Side-chain replacements in a minibinder against a Lactococcus capsid protein

The binder covers a surface of the Lactococcus capsid protein made of several strands and the loops beside them. One loop, rich in glycine and proline, offers exposed backbone, while a neighbouring patch presents aromatic and acidic side chains. The binder is a helical protein of 66 residues. All complexes described here are models, and the binding outcomes are predicted from them, not measured.

Target sequence: MANDFLECLTTSINDIPGLKMKAVMNYPDETESLGVYALPGGRISGGDMLGRVKMTLNFEIAIHTKSIEIANNTMWEISKVLGDLSLDIPSQNGSYEFESLEPEAPSLNERDEKGWYLFILDLTATIITNKGEIANG

Starting binder sequence: SNEDLEEALFEVNKEIFLINLRNILKLHPGMTPYQAAERVFDASGDSFTEEEKEEILDFALEKLKQ

Predicted starting complex, target first:
């Protein structure tokens, strides 16, 4: 089974009440957009003798918008929800077991000459998966 | 073995790096590949050694020529 963590993460974000725009599993485009995607740097952080591995995976959420108010409010709300200690993001196909997610504080990454803001929120996920399913989902 | 898994993961990480690099350059056409790469490495939380970063960057720059 393909690892569905990124899909499940994106769904969890889109379930947050009151978001101004829908998150998509892709980098933002040139319009107003909210994206969720994998970053490189995933590592094996532990394992057991039963063919399972603990992995840390890196993801980023980015919002592209001309409204600093929307960028700030959206990204801090997402950070708050994803940083809740009771958070659970269960797999829908059994490809992983969720352990934890650690969001960093949102930050302004760029403001271009046309007034577009790119705010980012970096995430570290810890999941347990089978050794044969090492793919950032 | 875990060494084989680490090698497979490094190959996956190179592909993820390339995807990120292409996406940043597409949204920011005035940015150089080196500036875009720096952004992706900064976002990766220092997950790579300097030798790994050099290998990843060389891989990505070669792919951008295609």

At the start, the binder's first helix runs from target I44, past the P40–G42 loop, to target Y27 and H64. The second helix and the loop after it also cover target P40, and binder R39 forms a salt bridge with target E110. Replacements always refer to the binder. Each variant is made from the best design so far, the current lead, and compared with it.

Against the starting design, V12Q is predicted to be better. Binder V12, in the first helix, only grazes target I134 and N136, and glutamine makes no lasting contact. The contacts do not explain the gain, though a polar side chain may suit a largely exposed position. This variant becomes the current lead.

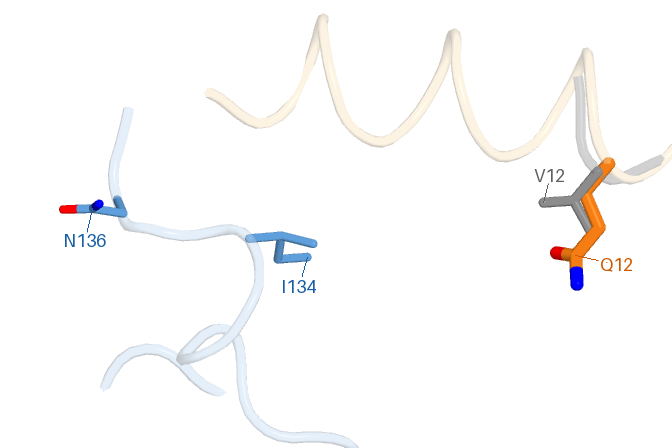
V12Q near target I134 and N136, with the old side chain gray, the new one orange and target residues blue. Dashes in these pictures mark polar contacts in a single prediction; the text counts only contacts that most of the models share.

Predicted affinity for N23R with L27F is severely compromised. Both lie late in the first helix. Arginine keeps the contact with target Y27 and adds a hydrogen bond to target Y37 and a salt bridge to E60. However, binder L27 rests against target Y27, D29, E30 and H64, whereas phenylalanine only skims the area. The lost packing may outweigh the new polar bonds, and the pair is dropped.

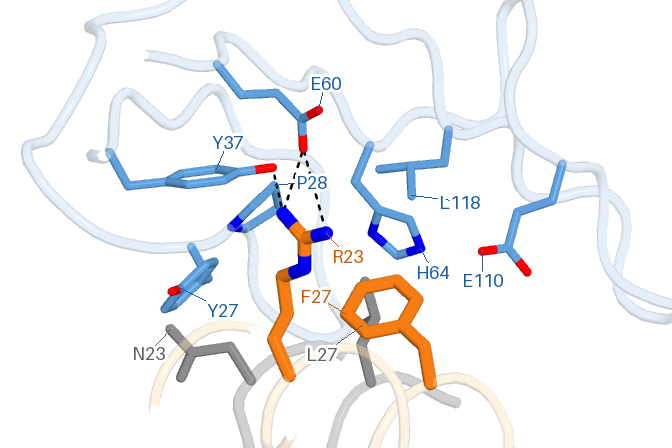
L27F and N23R among target Y27, Y37, E60 and H64.

The computed binding verdict for E6Q, N13D, H28S and E51D together is an improvement. Binder Q6 hydrogen-bonds to the backbone of target G42 and I44, where glutamate only lay against I44; an amide can donate hydrogen bonds as well as accept them. Binder D13 keeps the bond to target G41 but loses the one to G42. Binder S28 bonds to target E110, which histidine only brushed in the current lead, and position 51 stays out of contact. The new bonds plausibly help, but no replacement is isolated. All four are carried forward.

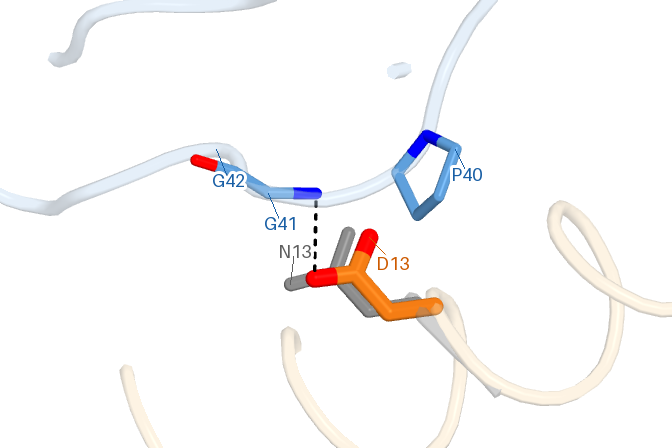
N13D beside target P40, G41 and G42.

The replacements L9V, Q12N, I24F and S44W are predicted to reduce affinity sharply. No reliable pose emerges, so only the old contacts are known. Binder L9 lies on target G42, R43 and M55, binder Q12 on target A135, and binder I24 on target Y27. Binder S44 sits close against target P40, where tryptophan may simply not fit. The current lead stands.

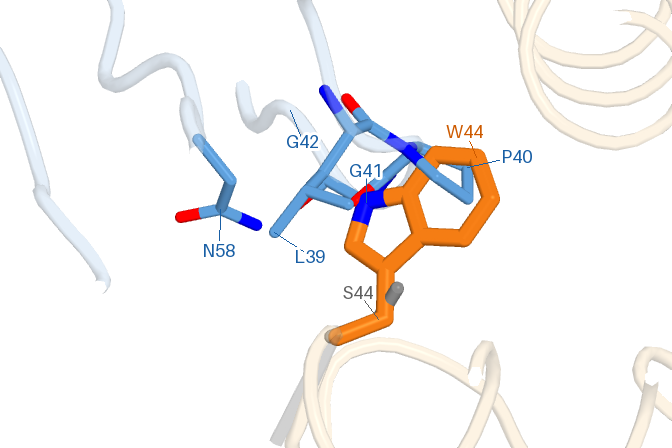
S44W laid onto the earlier design's pose, near target L39, P40 and N58.

Compared with the current lead, L5R, Q12L, F17Q and R39S are predicted to be far worse. Again the binder cannot be placed with confidence. The set removes the hydrophobic contacts of binder L5 with target I44 and I134, and of binder F17 with target P40. Serine also cannot replace the salt bridge from binder R39 to target E110. Any of these losses could matter, and none of the replacements is kept.

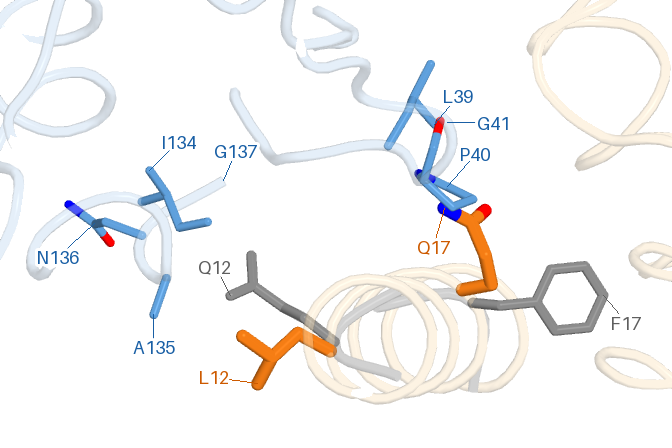
Q12L and F17Q laid onto the earlier design's pose, near target P40, I134 and A135.

Predicted affinity for S44A is essentially unaltered. This second-helix position loses its hydrogen bond to the backbone of target P40, but alanine still touches the proline. The hydroxyl therefore seems dispensable. With no gain, the current lead keeps serine.

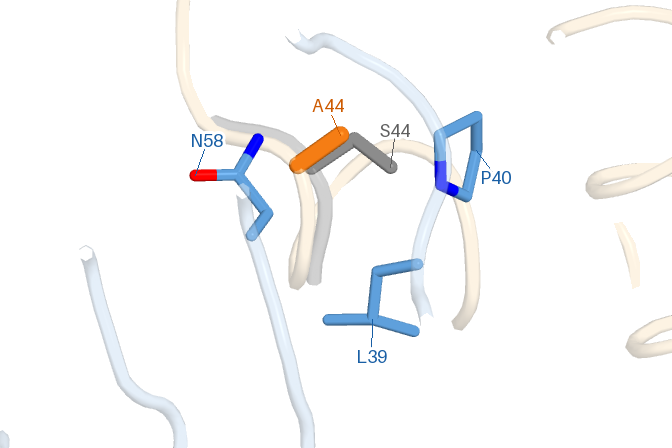
S44A beside target L39, P40 and N58.

For N20L with A43S, the computed verdict is steady. Binder position 20 gives up a hydrogen bond to the backbone of target A38 for nonpolar contact with target Y37 and L39. Binder position 43 does the reverse, leaving target L39 to bond with target E60 and D122. Binder F17 also comes off target P40. The exchanges may cancel or may each matter little, and neither is adopted.

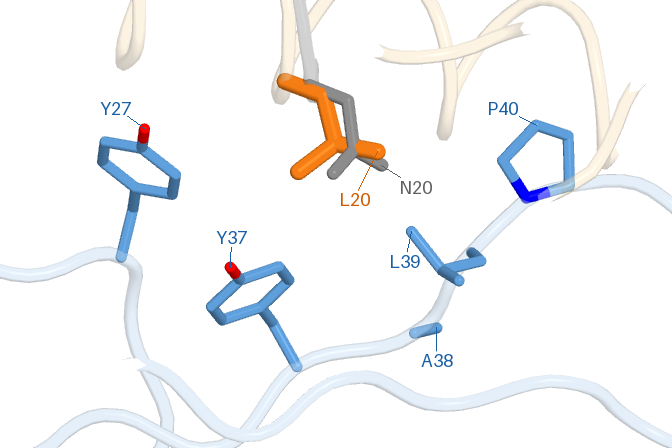
N20L near target Y27, Y37, A38 and L39.

The replacements L5V, N20W, L27V and S44I are expected to weaken binding greatly. Binder V5 no longer reaches the target, and binder V27 loses target Y27 and E30. Tryptophan spreads over target Y27, Y37 and L39 and bonds to E60, while isoleucine moves from target P40 to L39 and N58. Binder L9 loses its hold on target G42 and R43. Added bulk apparently fails to make up for loosening both ends of the first helix, so the set is discarded.

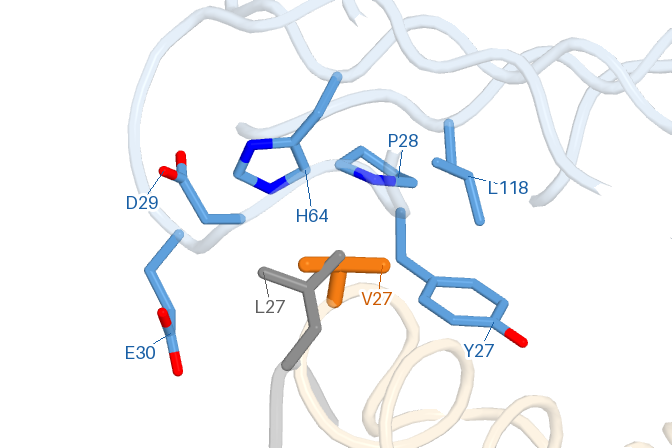
L27V among target Y27, D29, E30, H64 and L118.

Set against the current lead, N23A, V40I, D42N and S44V are predicted to be about equivalent. Binder A23 still touches target Y27, binder I40 still covers target P40, and binder position 42 stays out of contact. Binder V44 lacks serine's hydrogen bond but meets target L39, P40 and N58. Modest changes that preserve packing appear tolerable here. The current lead is unchanged.

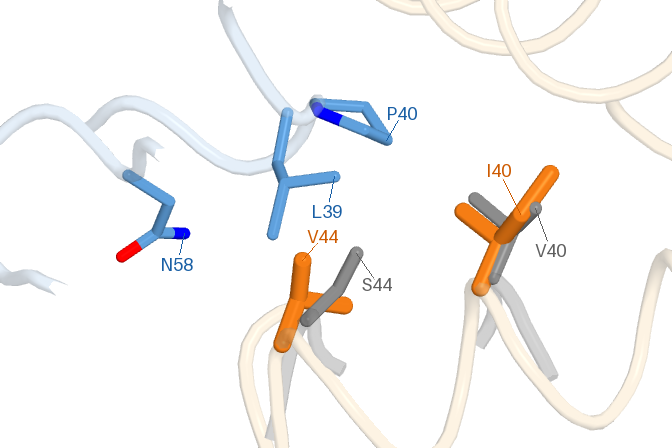
S44V and V40I beside target L39, P40 and N58.

A8V leaves predicted affinity about where it was. Valine extends from the first helix to target I134, which alanine does not reach, while binder R39 loses a hydrogen bond to target Y27. This extra hydrophobic contact brings no evident net benefit, and alanine stays.

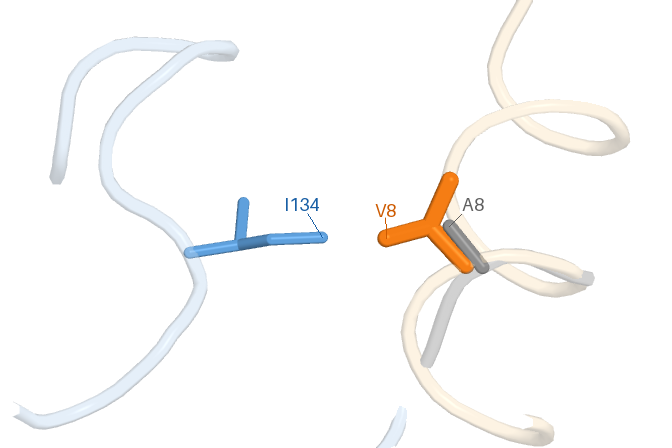
A8V next to target I134.

The computed verdict for L9A, D13E, N23K and L27F is much worsened binding. The model finds no dependable arrangement. Alanine removes most of the side chain covering target G42, R43 and M55, and glutamate lengthens one that bonds to the backbone of target G41. The other two alter the binder's contact with target Y27. The cause cannot be singled out, and all four are left behind.

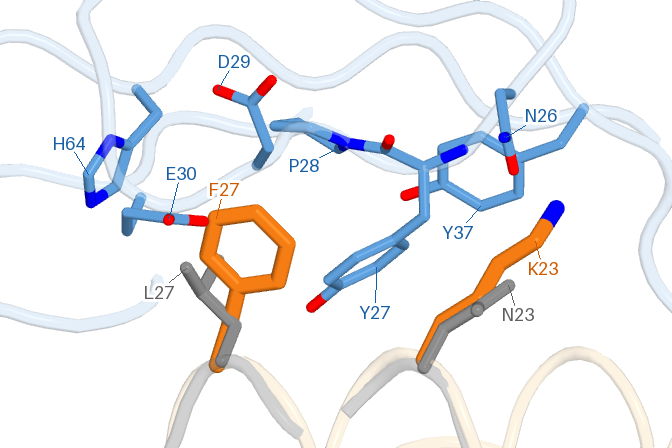
L27F and N23K laid onto the earlier design's pose, near target Y27, E30, Y37 and H64.

The Q6D and L27T replacements are predicted to lower affinity substantially. There is no trustworthy pose to inspect. Aspartate is shorter than glutamine and lacks its hydrogen-bond donor, so it probably cannot make the same bonds to target G42 and I44. Threonine offers less reach and less nonpolar surface to target Y27 and H64. The current lead remains.

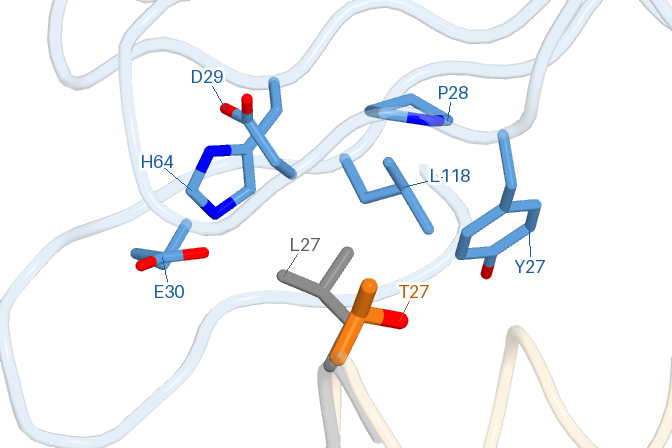
L27T laid onto the earlier design's pose, near target Y27, D29, E30 and H64.

Relative to the current lead, Q6K with S47A is predicted to be roughly equivalent. Lysine loses the backbone bonds to target G42 and I44. Binder A47, in the loop after the second helix, still touches target G41 but no longer bonds to it or to target R43. Binder L9 shifts from target G42 and R43 to I44. These hydrogen bonds seem less necessary than their geometry suggests, although the pair earns no place in the design.

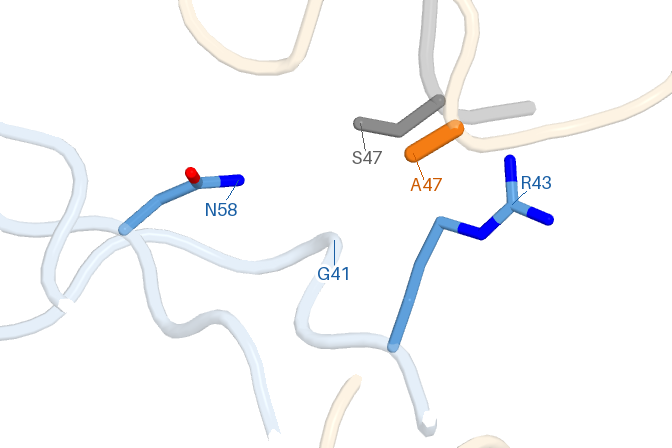
S47A near target G41, R43 and N58.

Predicted affinity for D13S with L27Q is heavily compromised. Serine loses contact with target P40 and G41. Glutamine leaves the patch around target Y27 and H64 for target V24 and M25. Binder L5, L9 and Q12 lose contacts too, suggesting that the first helix sits less well along its length. Neither replacement is retained.

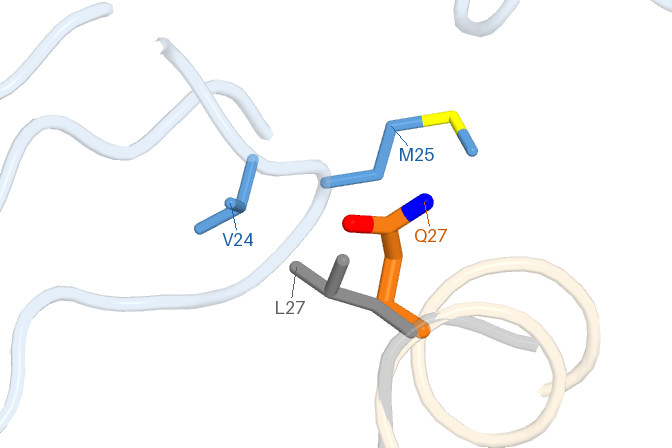
L27Q near target V24 and M25, with the old binder laid onto the new pose.

For N2A, L9A, R39K and F48N, the modelled verdict is far weaker binding. The binder shifts on the target. Binder A2 loses target I44, and binder A9 touches only I44 in place of G42, R43 and M55. Lysine keeps the positive charge but none of arginine's contacts with target Y27, N109 and E110. Binder N48 just grazes target P40, where phenylalanine covered P40 and G41. With so much disturbed, no single replacement can be blamed, and the set is dropped.

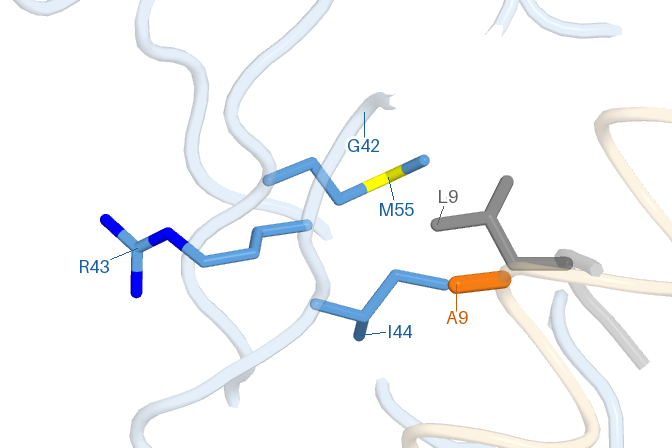
L9A beside target G42, R43, I44 and M55.

The N2Q and Q6R replacements are predicted to be about neutral for affinity. Binder Q2 keeps the contact with target I44, while binder R6 only brushes that residue and loses glutamine's backbone bonds. As with lysine, a long basic side chain seems acceptable at binder position 6. The current lead stays.

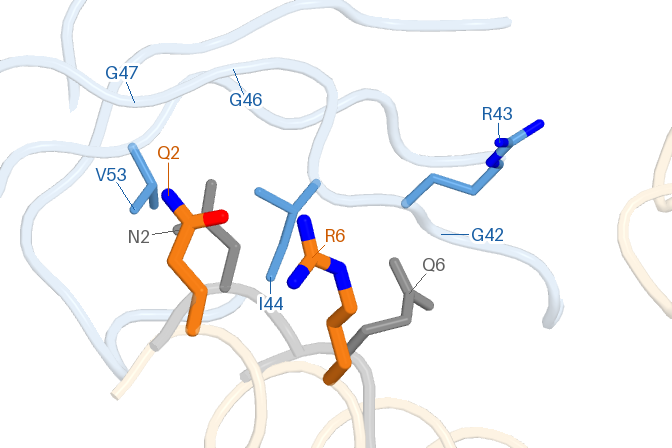
N2Q and Q6R near target G42, R43 and I44.

Against the current lead, L27F with E52V is predicted to be far worse. Phenylalanine this time contacts target Y27, P28, D29, H64 and L118, losing E30, and binder Q6 loses its bond to target I44. Binder position 52, in the third helix, has no stable target contact in either form. Suspicion falls on the ring's shape, although the contacts do not show a clear cause and valine could disturb the binder's own helix. The pair is discarded.

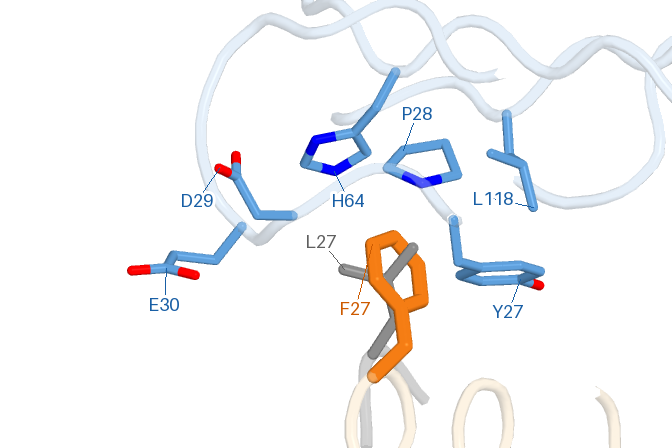
L27F among target Y27, P28, D29, H64 and L118.

Predicted affinity for F17V with F48N is improved. Binder V17 still rests on target P40. Binder N48 trades phenylalanine's packing for a hydrogen bond to the backbone of target G41. Binder F41 now reaches target P40, binder L5 gains target V53, and binder L9 exchanges target M55 for I44, while binder Q12 loses its contact and S44 its bond to target P40. Smaller side chains may let the binder settle around the loop, but the credit belongs to the pair, since F48N also appeared in a much poorer variant. Both are carried forward.

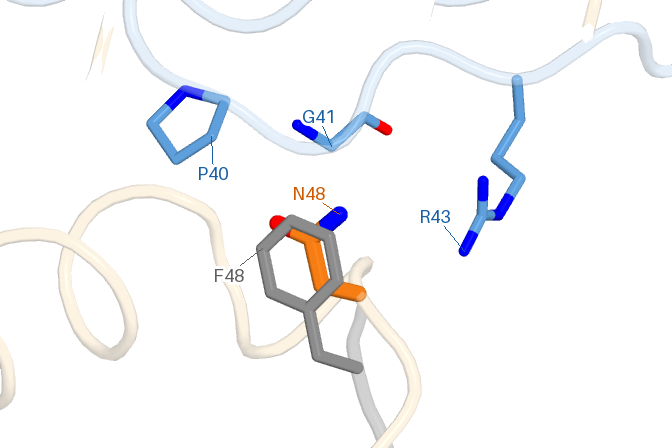
F48N beside target P40, G41 and R43.

This variant is the best overall. It carries E6Q, V12Q, N13D, F17V, H28S, F48N and E51D, has a confidently modelled interface, and is predicted to bind far better than the starting design.

Final binder sequence: SNEDLQEALFEQDKEIVLINLRNILKLSPGMTPYQAAERVFDASGDSNTEDEKEEILDFALEKLKQ

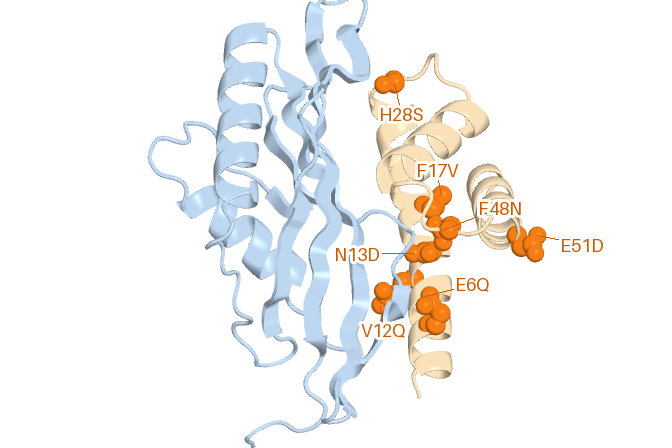
The whole final complex, with the target pale blue, the binder pale orange and side chains that differ from the start as orange spheres.

The predictions favor a binder that wraps the target's P40–G42 loop and holds the surface on either side. Target P40 is covered by nonpolar side chains at binder positions 16, 17, 40 and 41, while binder D13 and N48 bond to the backbone of target G41. On one side, leucines at binder positions 5 and 9 meet target I44. On the other, binder L27 fits against target Y27 and H64, and binder R39 and S28 engage target E110. Every variant that replaces binder L5, L9, L27 or R39 is predicted to be far worse, though always alongside other changes.

The predictions leave more freedom elsewhere. Binder position 12 does better with glutamine than valine, position 6 accepts glutamine, lysine or arginine, and position 44 accepts serine, alanine or valine. The changes to avoid, on this evidence, are shortening those leucines, putting an aromatic or polar residue at binder position 27, giving up the arginine at 39, and, less certainly, changing D13 or adding more bulk at 44. New contacts alone are a poor guide, since several variants gain them with no predicted benefit.